The binder, a 119-residue nanobody, covered the N-terminal region of a HigB family toxin from a type II toxin-antitoxin system of Sphaerotilaceae. This surface comprised the start of the chain, a short strand and the helical stretches beyond, where aromatic side chains lay among polar and basic ones.

Target sequence: MNVVSQTRLRLFWTTHPTAKGSLANWYRTVSHARWTCFADVRKTYNSADLVGNFVVFNIGDYFRVVVDIAYATRHVYIKHVFTHPEYERWNP

Starting binder: EVQLLESGGGLVQPGGSLRLSCAASGRLIDVLFMAWFRQAPGKERELVSEIGTNGNTDYADSVKGRFTISRDNSKNTLYLQMNSLKPEDTAVYYCNALTMRGNRVYDYWGQGTLVTVSS

The two are predicted to dock like this:
């Protein structure tokens, strides 16, 4: 998949250094993935959630990545990178 | 062991152009990001532009429309085309590569090249 706004990951782990390894691994995995639907996403990340039109990834116990996926063009748009408390405020 | 070497810095008048290059001294494998950072005197290092694994680019708002990042994968070379230069672009510019091997992340930094934009 073509990951867009990957700079959001770097900005996030600059203030949350413990997220760097897991978010970098997420980016590598998604950059090489060929997802055509949400079921394909769940084959890669079985805990991924569909929340409205967004896909939400659980990155360890404490971090969340919120994306918009355009399957036809193979684009993944990073919308938010959150700690768990930030995510709960965004999606109560 | 891999070293990044920047070149193309110099003195330029406002409105001028420069092209920065960054060459790796060795083989870069499994590159996630390559990026240009800059540091003005007395300021913190800031991200200027970034290019990802699939060629997706991102830019700081202050350089959008004026700077263009590109990468030549066959030569392991990163470029920054800087147009419409302003005095506030004066800084040391650093090349960065983020790689991943297994579960380990590796950051590589160049020594920097000075860009001075003077009226």
């Amino acid at each position: 998949m073509n990951v867009v706004s990957q700079t959001r990951l770097r900005l996030f782990w600059t203030t949350h250094p413990t997220a760097k390894g897991s978010l970098a691994n997420w980016y590598r995995t998604v950059s090489h993935a060929r997802w055509t639907c949400f079921a394909d996403v769940r084959k890669t990340y079985n805990s991924a959630d569909l929340v409205g039109n967004f896909v939400v990834f659980n990155i360890g116990d404490y971090f969340r990545v919120v994306v918009d996926i355009a399957y036809a063009t193979r684009h993944v748009y990073i919308k938010h990178v959150f700690t768990h408390p930030e995510y709960e405020r965004w999606n109560p | 062991e891999v070293q990044l070497l920047e070149s193309g810095g110099g003195l330029v008048q406002p409105g001028g152009s420069l092209r920065l290059s960054c060459a790796a001294s060795g083989r870069l494998i499994d590159v996630l990001f390559m990026a240009w950072f800059r540091q003005a005197p007395g300021k913190e290092r800031e991200l200027v532009s970034e290019i990802g694994t699939n060629g997706n680019t991102d830019y700081a708002d202050s350089v959008k429309g004026r700077f263009t990042i590109s990468r030549d994968n066959s030569k392991n070379t990163l470029y920054l085309q800087m147009n419409s230069l302003k005095p506030e672009d004066t800084a040391v510019y650093y090349c960065n590569a983020l790689t991943m091997r297994g579960n380990r992340v590796y950051d590589y930094w160049g020594q920097g090249t000075l860009v001075t934009v003077s009226s």

Every statement about binding here rests on computed assessments of predicted structures, with neither structures nor outcomes measured. Residues are numbered sequentially along each chain, without an antibody numbering scheme. Each step changed the best binder so far, called the template, and was compared with it.

## Step 1: E50L and T53Y

E50L and T53Y on the binder's CDR2 brought predicted binding down relative to the template. E50 had formed a salt bridge with target R10 and a hydrogen bond with target T7, whereas leucine only rested against target Q6. Y53 kept the contacts with target Y27 and S31 and added a hydrogen bond to H32, while binder D107 picked up R10. These gains apparently did not cover the loss of the glutamate, and both changes were dropped.

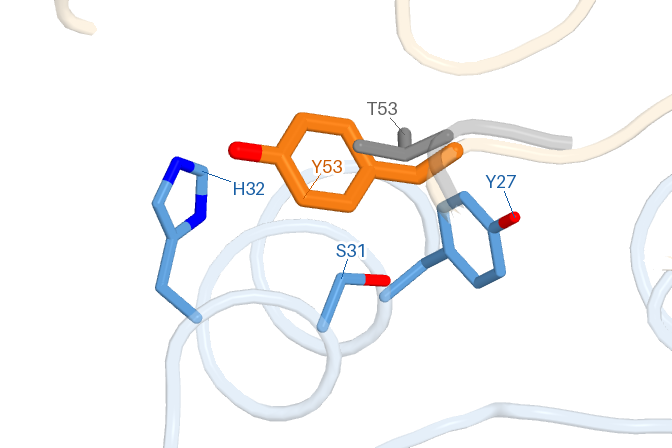
T53Y beside target Y27, S31 and H32, with the old side chain gray, the new one orange and target residues blue. In every panel, a dashed line is a polar contact in that particular model; the text follows the consensus of the predictions, so the two can differ.

## Step 2: E50L

E50L alone weakened predicted binding and was discarded. Leucine lay against target Q6 and T7 but could offer neither a hydrogen bond nor a charge. Binder D107 again paired with target R10, evidently an inadequate substitute for the polar contacts of E50.

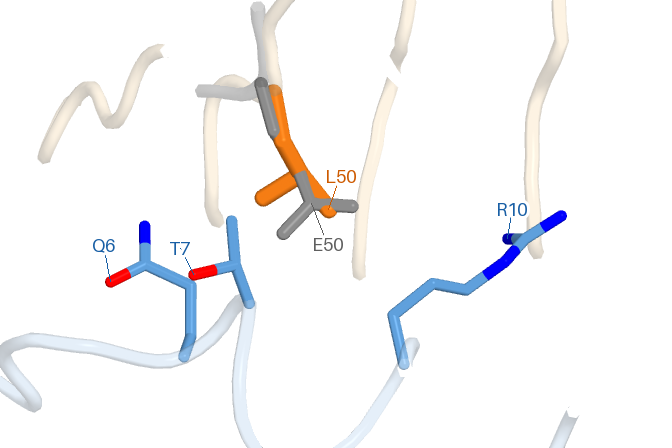
E50L with target Q6, T7 and R10.

## Step 3: G52S and T53H

The G52S and T53H variant was expected to bind more strongly than the template. In CDR2, serine settled against target Q6, which glycine had only grazed. Histidine packed and hydrogen bonded with target Y27, where threonine had bonded through its backbone, but gave up the packing on S31.

Nearby, binder E50 gained a hydrogen bond to target Q6 and binder N56 one to target N2, while binder N54 lost its bond to target M1. The loop seemed to fit better overall, though neither change could be credited alone. This variant became the template.

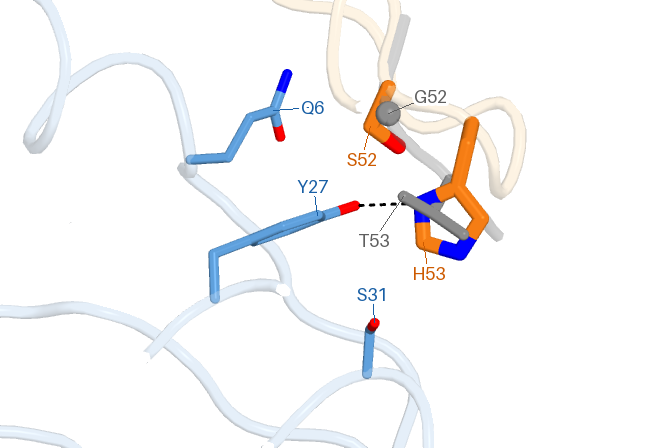
G52S and T53H with target Q6, Y27 and S31.

## Step 4: L32I and F33A

In the computational screen, L32I with F33A was predicted to weaken binding greatly. These CDR1 residues had supplied much of the hydrophobic contact, L32 against target A24, Y27 and R28, and F33 against target Q6, W13 and Y27. The variant could not be placed reliably and was dropped. Removing the phenyl ring plausibly left a cavity, although the differently branched isoleucine may also have fitted poorly.

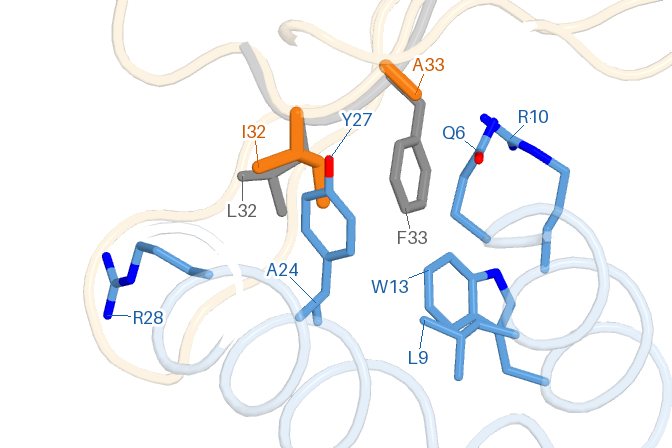
L32I and F33A laid onto the earlier pose, with target Q6, L9, R10, W13, A24, Y27 and R28.

## Step 5: G102V

G102V on the binder left predicted binding about level with the template. The CDR3 glycine had made a backbone hydrogen bond to target R28, which valine merely brushed. That bond therefore looked dispensable, but with nothing gained, glycine stayed.

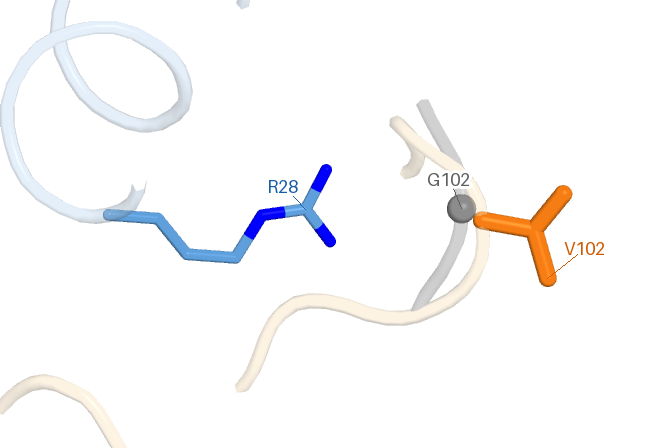
G102V with target R28.

## Step 6: D107R

D107R sharply weakened predicted binding and was not kept. The CDR3 aspartate had formed a salt bridge with target K20, and the variant had no dependable binding pose. Reversing the charge probably replaced attraction with repulsion near target K20 and R10.

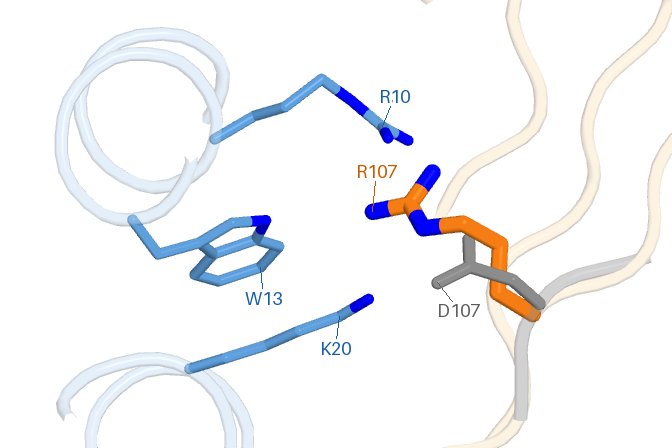
D107R laid onto the earlier pose, with target R10, W13 and K20.

## Step 7: E50L and M100N

The E50L and M100N variant was expected to bind far more weakly than the template. Its placement was uncertain, and it was discarded. Leucine again removed the partner of target R10, while the shorter, polar asparagine replaced a CDR3 methionine that had lain across target A24, N25 and R28. E50L alone had cost less on the earlier template, suggesting that losing the methionine added to the damage.

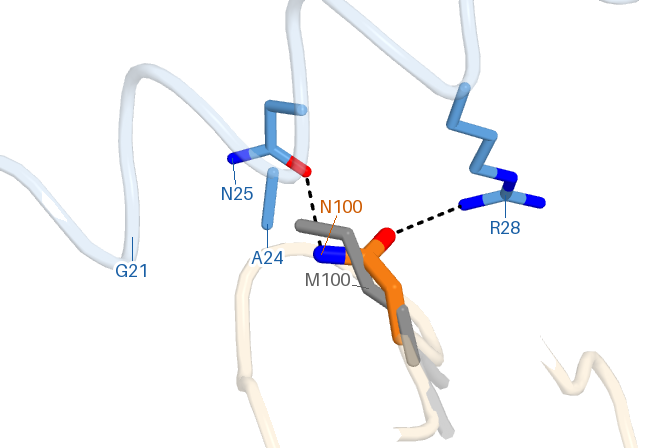
M100N with target G21, A24, N25 and R28.

## Step 8: A35R and L98V

The screen predicted that A35R with L98V would weaken binding severely. A35 in CDR1 had sat just within reach of target R10, and L98 in CDR3 had leaned on target W13. No convincing complex emerged, and the template stood. Arginine may have crowded and repelled R10, or valine may have fallen short of the tryptophan.

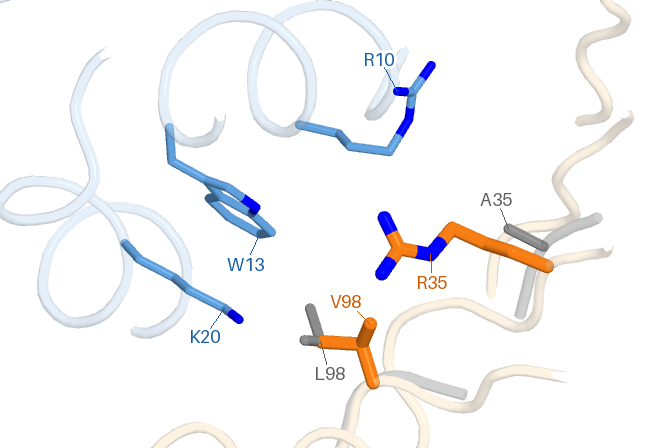
A35R and L98V with target R10, W13 and K20.

## Step 9: H53L and G102D

With H53L and G102D on the binder, predicted binding fell below the template's. Leucine still packed against target Y27 but could not hydrogen bond to it, and binder E50 lost its bond to target Q6. D102 found no stable partner, despite the nearby positive charge of target R28. Since valine had been tolerated at 102, position 53 was the likelier cause, though this was not isolated. Neither change was kept.

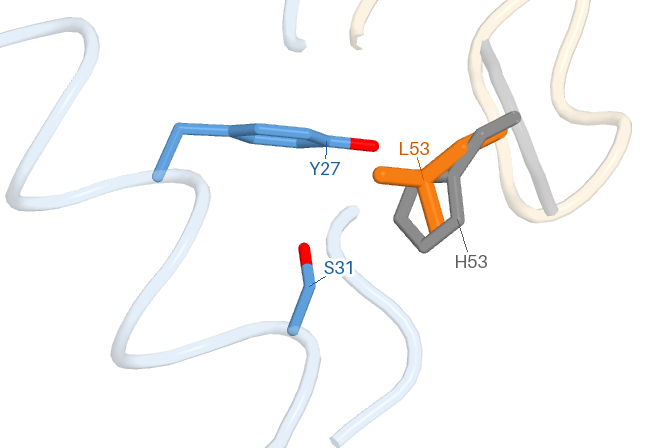
H53L with target Y27 and S31.

## Step 10: F33N and N54Y

F33N with N54Y greatly weakened predicted binding. The first put a small amide in place of the ring that met target W13 and Y27. The second put a bulky ring where N54 had only skimmed target M1, N2, V3 and S31. The model gave no trustworthy pose, and both were dropped. As in step 4, losing F33 was a plausible but unisolated cause.

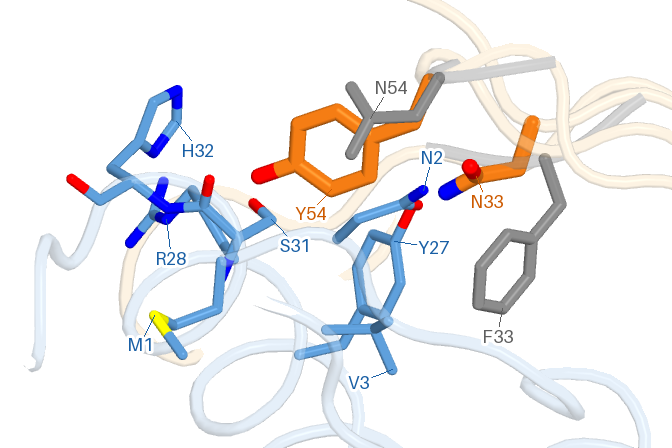
F33N and N54Y laid onto the earlier pose, with target M1, N2, V3, Y27, R28, S31 and H32.

## Step 11: E50Q

The E50Q variant was predicted to show weaker binding than the template. Glutamine, similar in size but neutral, still hydrogen bonded to target R10 and touched T7. However, the salt bridge and the hydrogen bonds to target Q6 and T7 disappeared, and a new bond from binder N54 to target N2 did not compensate. Together with E50L, this pointed to a need for the carboxylate itself, and E50 stayed.

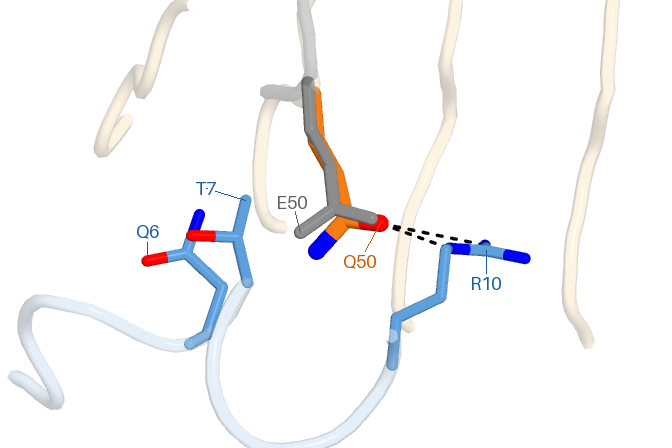
E50Q with target Q6, T7 and R10.

## Step 12: L32Y and S52M

In the screen, L32Y with S52M was predicted to weaken binding substantially. Both enlarged side chains that already touched the target, L32 at A24, Y27 and R28, and S52 at Q6. Crowding at either site could explain why no reliable pose was found. The pair was set aside.

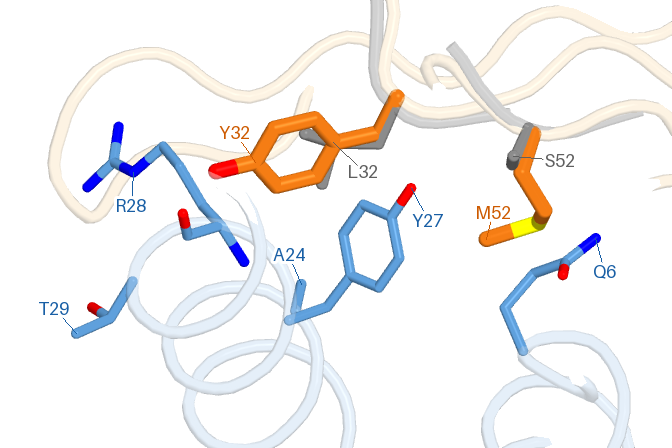
L32Y and S52M laid onto the earlier pose, with target Q6, A24, Y27, R28 and T29.

## Step 13: I51H and M100W

I51H and M100W on the binder lowered predicted binding and were not carried forward. Position 51 in CDR2 remained marginal to target Q6, and tryptophan covered the same target residues as methionine, A24, N25 and R28. The losses came elsewhere: binder L32 left target A24, and the backbone bonds from binder N56 to target Q6 and binder G102 to target R28 vanished. Either larger ring may have nudged the loops out of position.

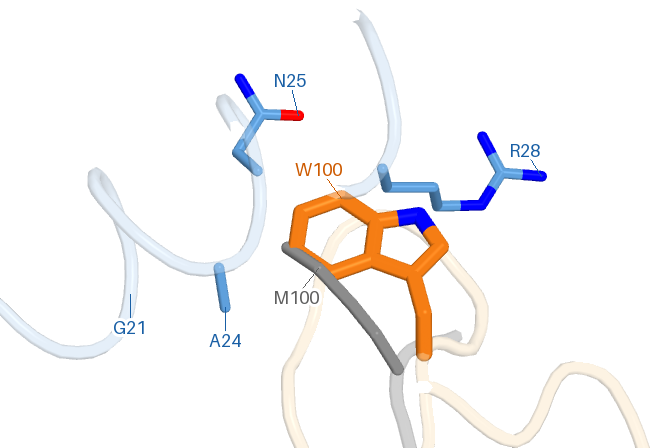
M100W with target G21, A24, N25 and R28.

## Step 14: L32D

L32D by itself weakened predicted binding drastically, so leucine was retained. It had nestled against target A24, Y27 and R28, while the aspartate variant could not be positioned with confidence. Although an acid might seem suited to R28, this site probably needed nonpolar packing and penalized a partly buried charge.

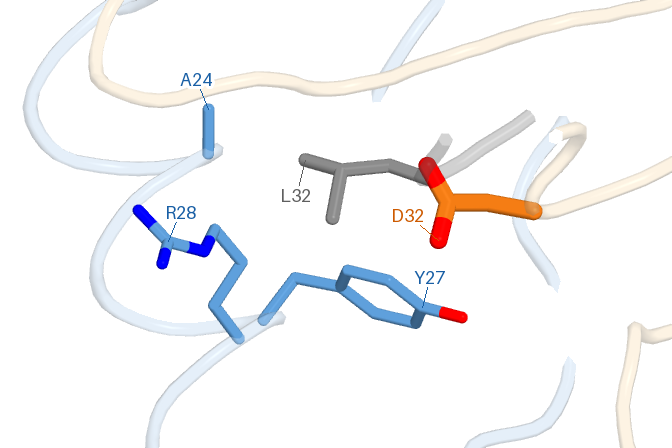
L32D with target A24, Y27 and R28.

## Step 15: N54Q

The N54Q variant was expected to show stronger binding than the template. Where asparagine had made only glancing contact, glutamine hydrogen bonded to the backbone of target M1, V3 and S31 and packed against S31. The extra methylene probably let the same amide group reach partners that had lain slightly too far away. N54Q joined G52S and T53H in the template.

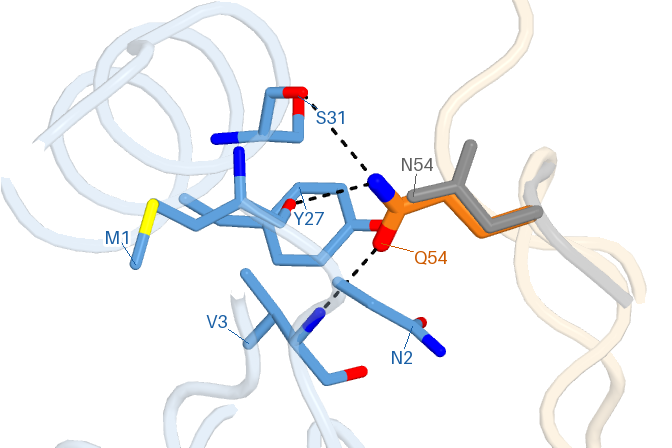
N54Q with target M1, N2, V3, Y27 and S31.

## Step 16: D30G and D58E

The screen predicted that D30G with D58E would leave binding essentially unchanged. Position 30 in CDR1 had no lasting contact with the target in either form. In CDR2, D58 had bonded to target T7, and the longer glutamate also reached S5 and Q6, while binder L47 gained contact with T7. These extra contacts did not explain the flat result, and the template stayed as it was.

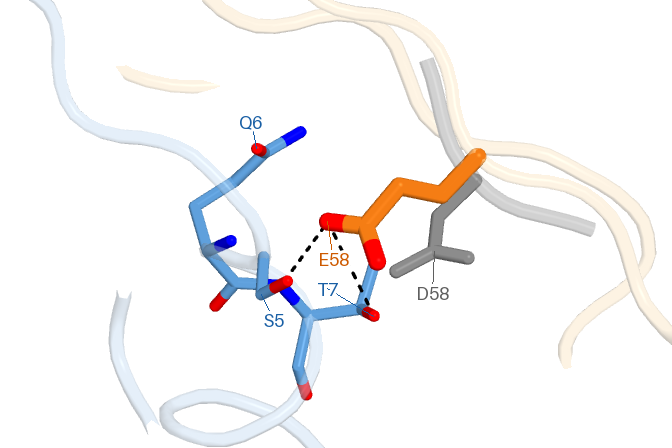
D58E with target S5, Q6 and T7.

## Step 17: R101V

R101V on the binder left predicted binding flat and was not adopted. Both side chains at this CDR3 position sat at the fringe of target R28. Removing a positive charge there brought no evident benefit, probably because the two arginines hardly interacted.

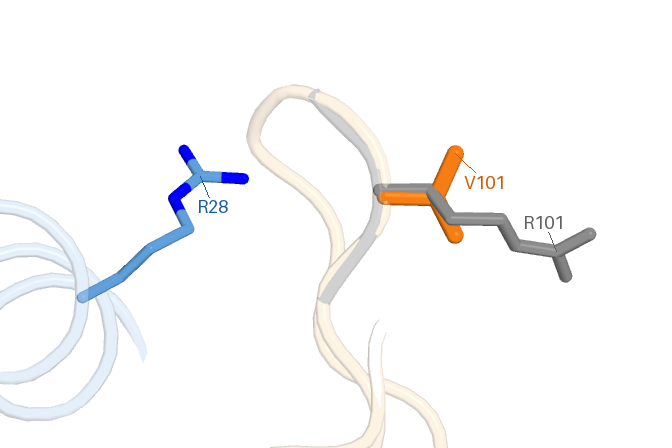
R101V with target R28.

## Step 18: R101T

R101T had no appreciable effect on predicted binding. Threonine likewise only grazed target R28, although binder M100 gained a backbone hydrogen bond to it. With charged, nonpolar and polar side chains faring alike, position 101 appeared peripheral, and arginine remained.

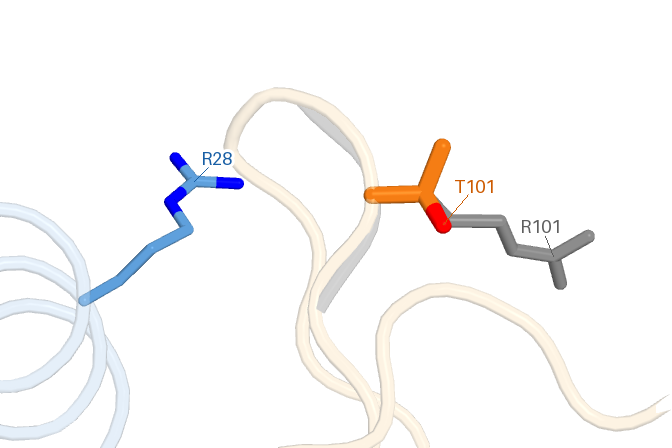
R101T with target R28.

## Step 19: H53D

The H53D variant was expected to bind on par with the template and did not replace it. Aspartate preserved both the hydrogen bond and the packing with target Y27, though binder Q54 lost its hold on target S31. This suggested that a polar partner for Y27 mattered more than the histidine ring.

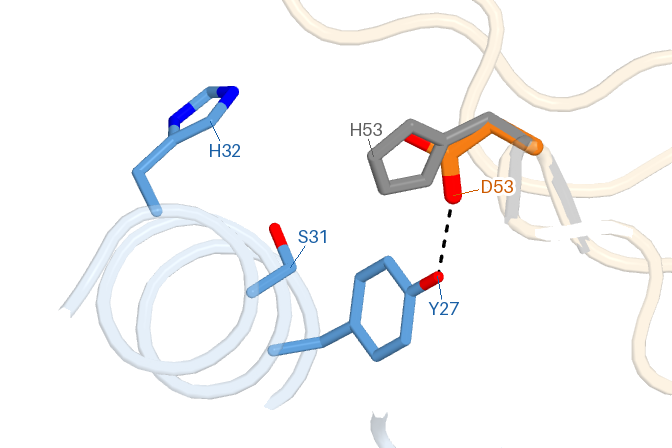
H53D with target Y27, S31 and H32.

## The final design and what the target favors

The best design was the template from step 15, carrying G52S, T53H and N54Q, all in CDR2. Its interface was modelled with confidence, and it was predicted to bind better than the starting binder.

Final binder: EVQLLESGGGLVQPGGSLRLSCAASGRLIDVLFMAWFRQAPGKERELVSEISHQGNTDYADSVKGRFTISRDNSKNTLYLQMNSLKPEDTAVYYCNALTMRGNRVYDYWGQGTLVTVSS

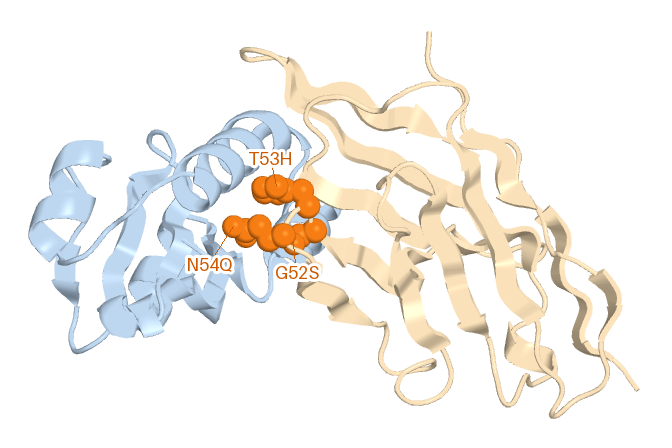
The final complex, with the target pale blue, the binder pale orange and side chains that differ from the start as orange spheres.

The predictions favored a hydrophobic center with acidic partners for the target's basic residues. Binder L32, F33, L98 and M100 covered the patch around target W13, A24, Y27 and R28, and every variant that altered one of them fared worse, although only L32 was changed alone. Glutamate at binder position 50 suited target R10, Q6 and T7, and aspartate at 107 suited target K20. Binder F37, L47 and N96 also met R10 but were never varied.

Along CDR2, the predictions favored polar side chains of the right reach: a small serine at 52 against target Q6, histidine or aspartate at 53 for target Y27, and glutamine at 54 for the target's exposed backbone. Binder positions 30, 58, 101 and 102 looked more permissive. The changes to avoid were neutralizing E50, reversing the charge at 107 and placing an acid at 32, and probably also removing the F33 ring or forcing bulk into sites that were already filled.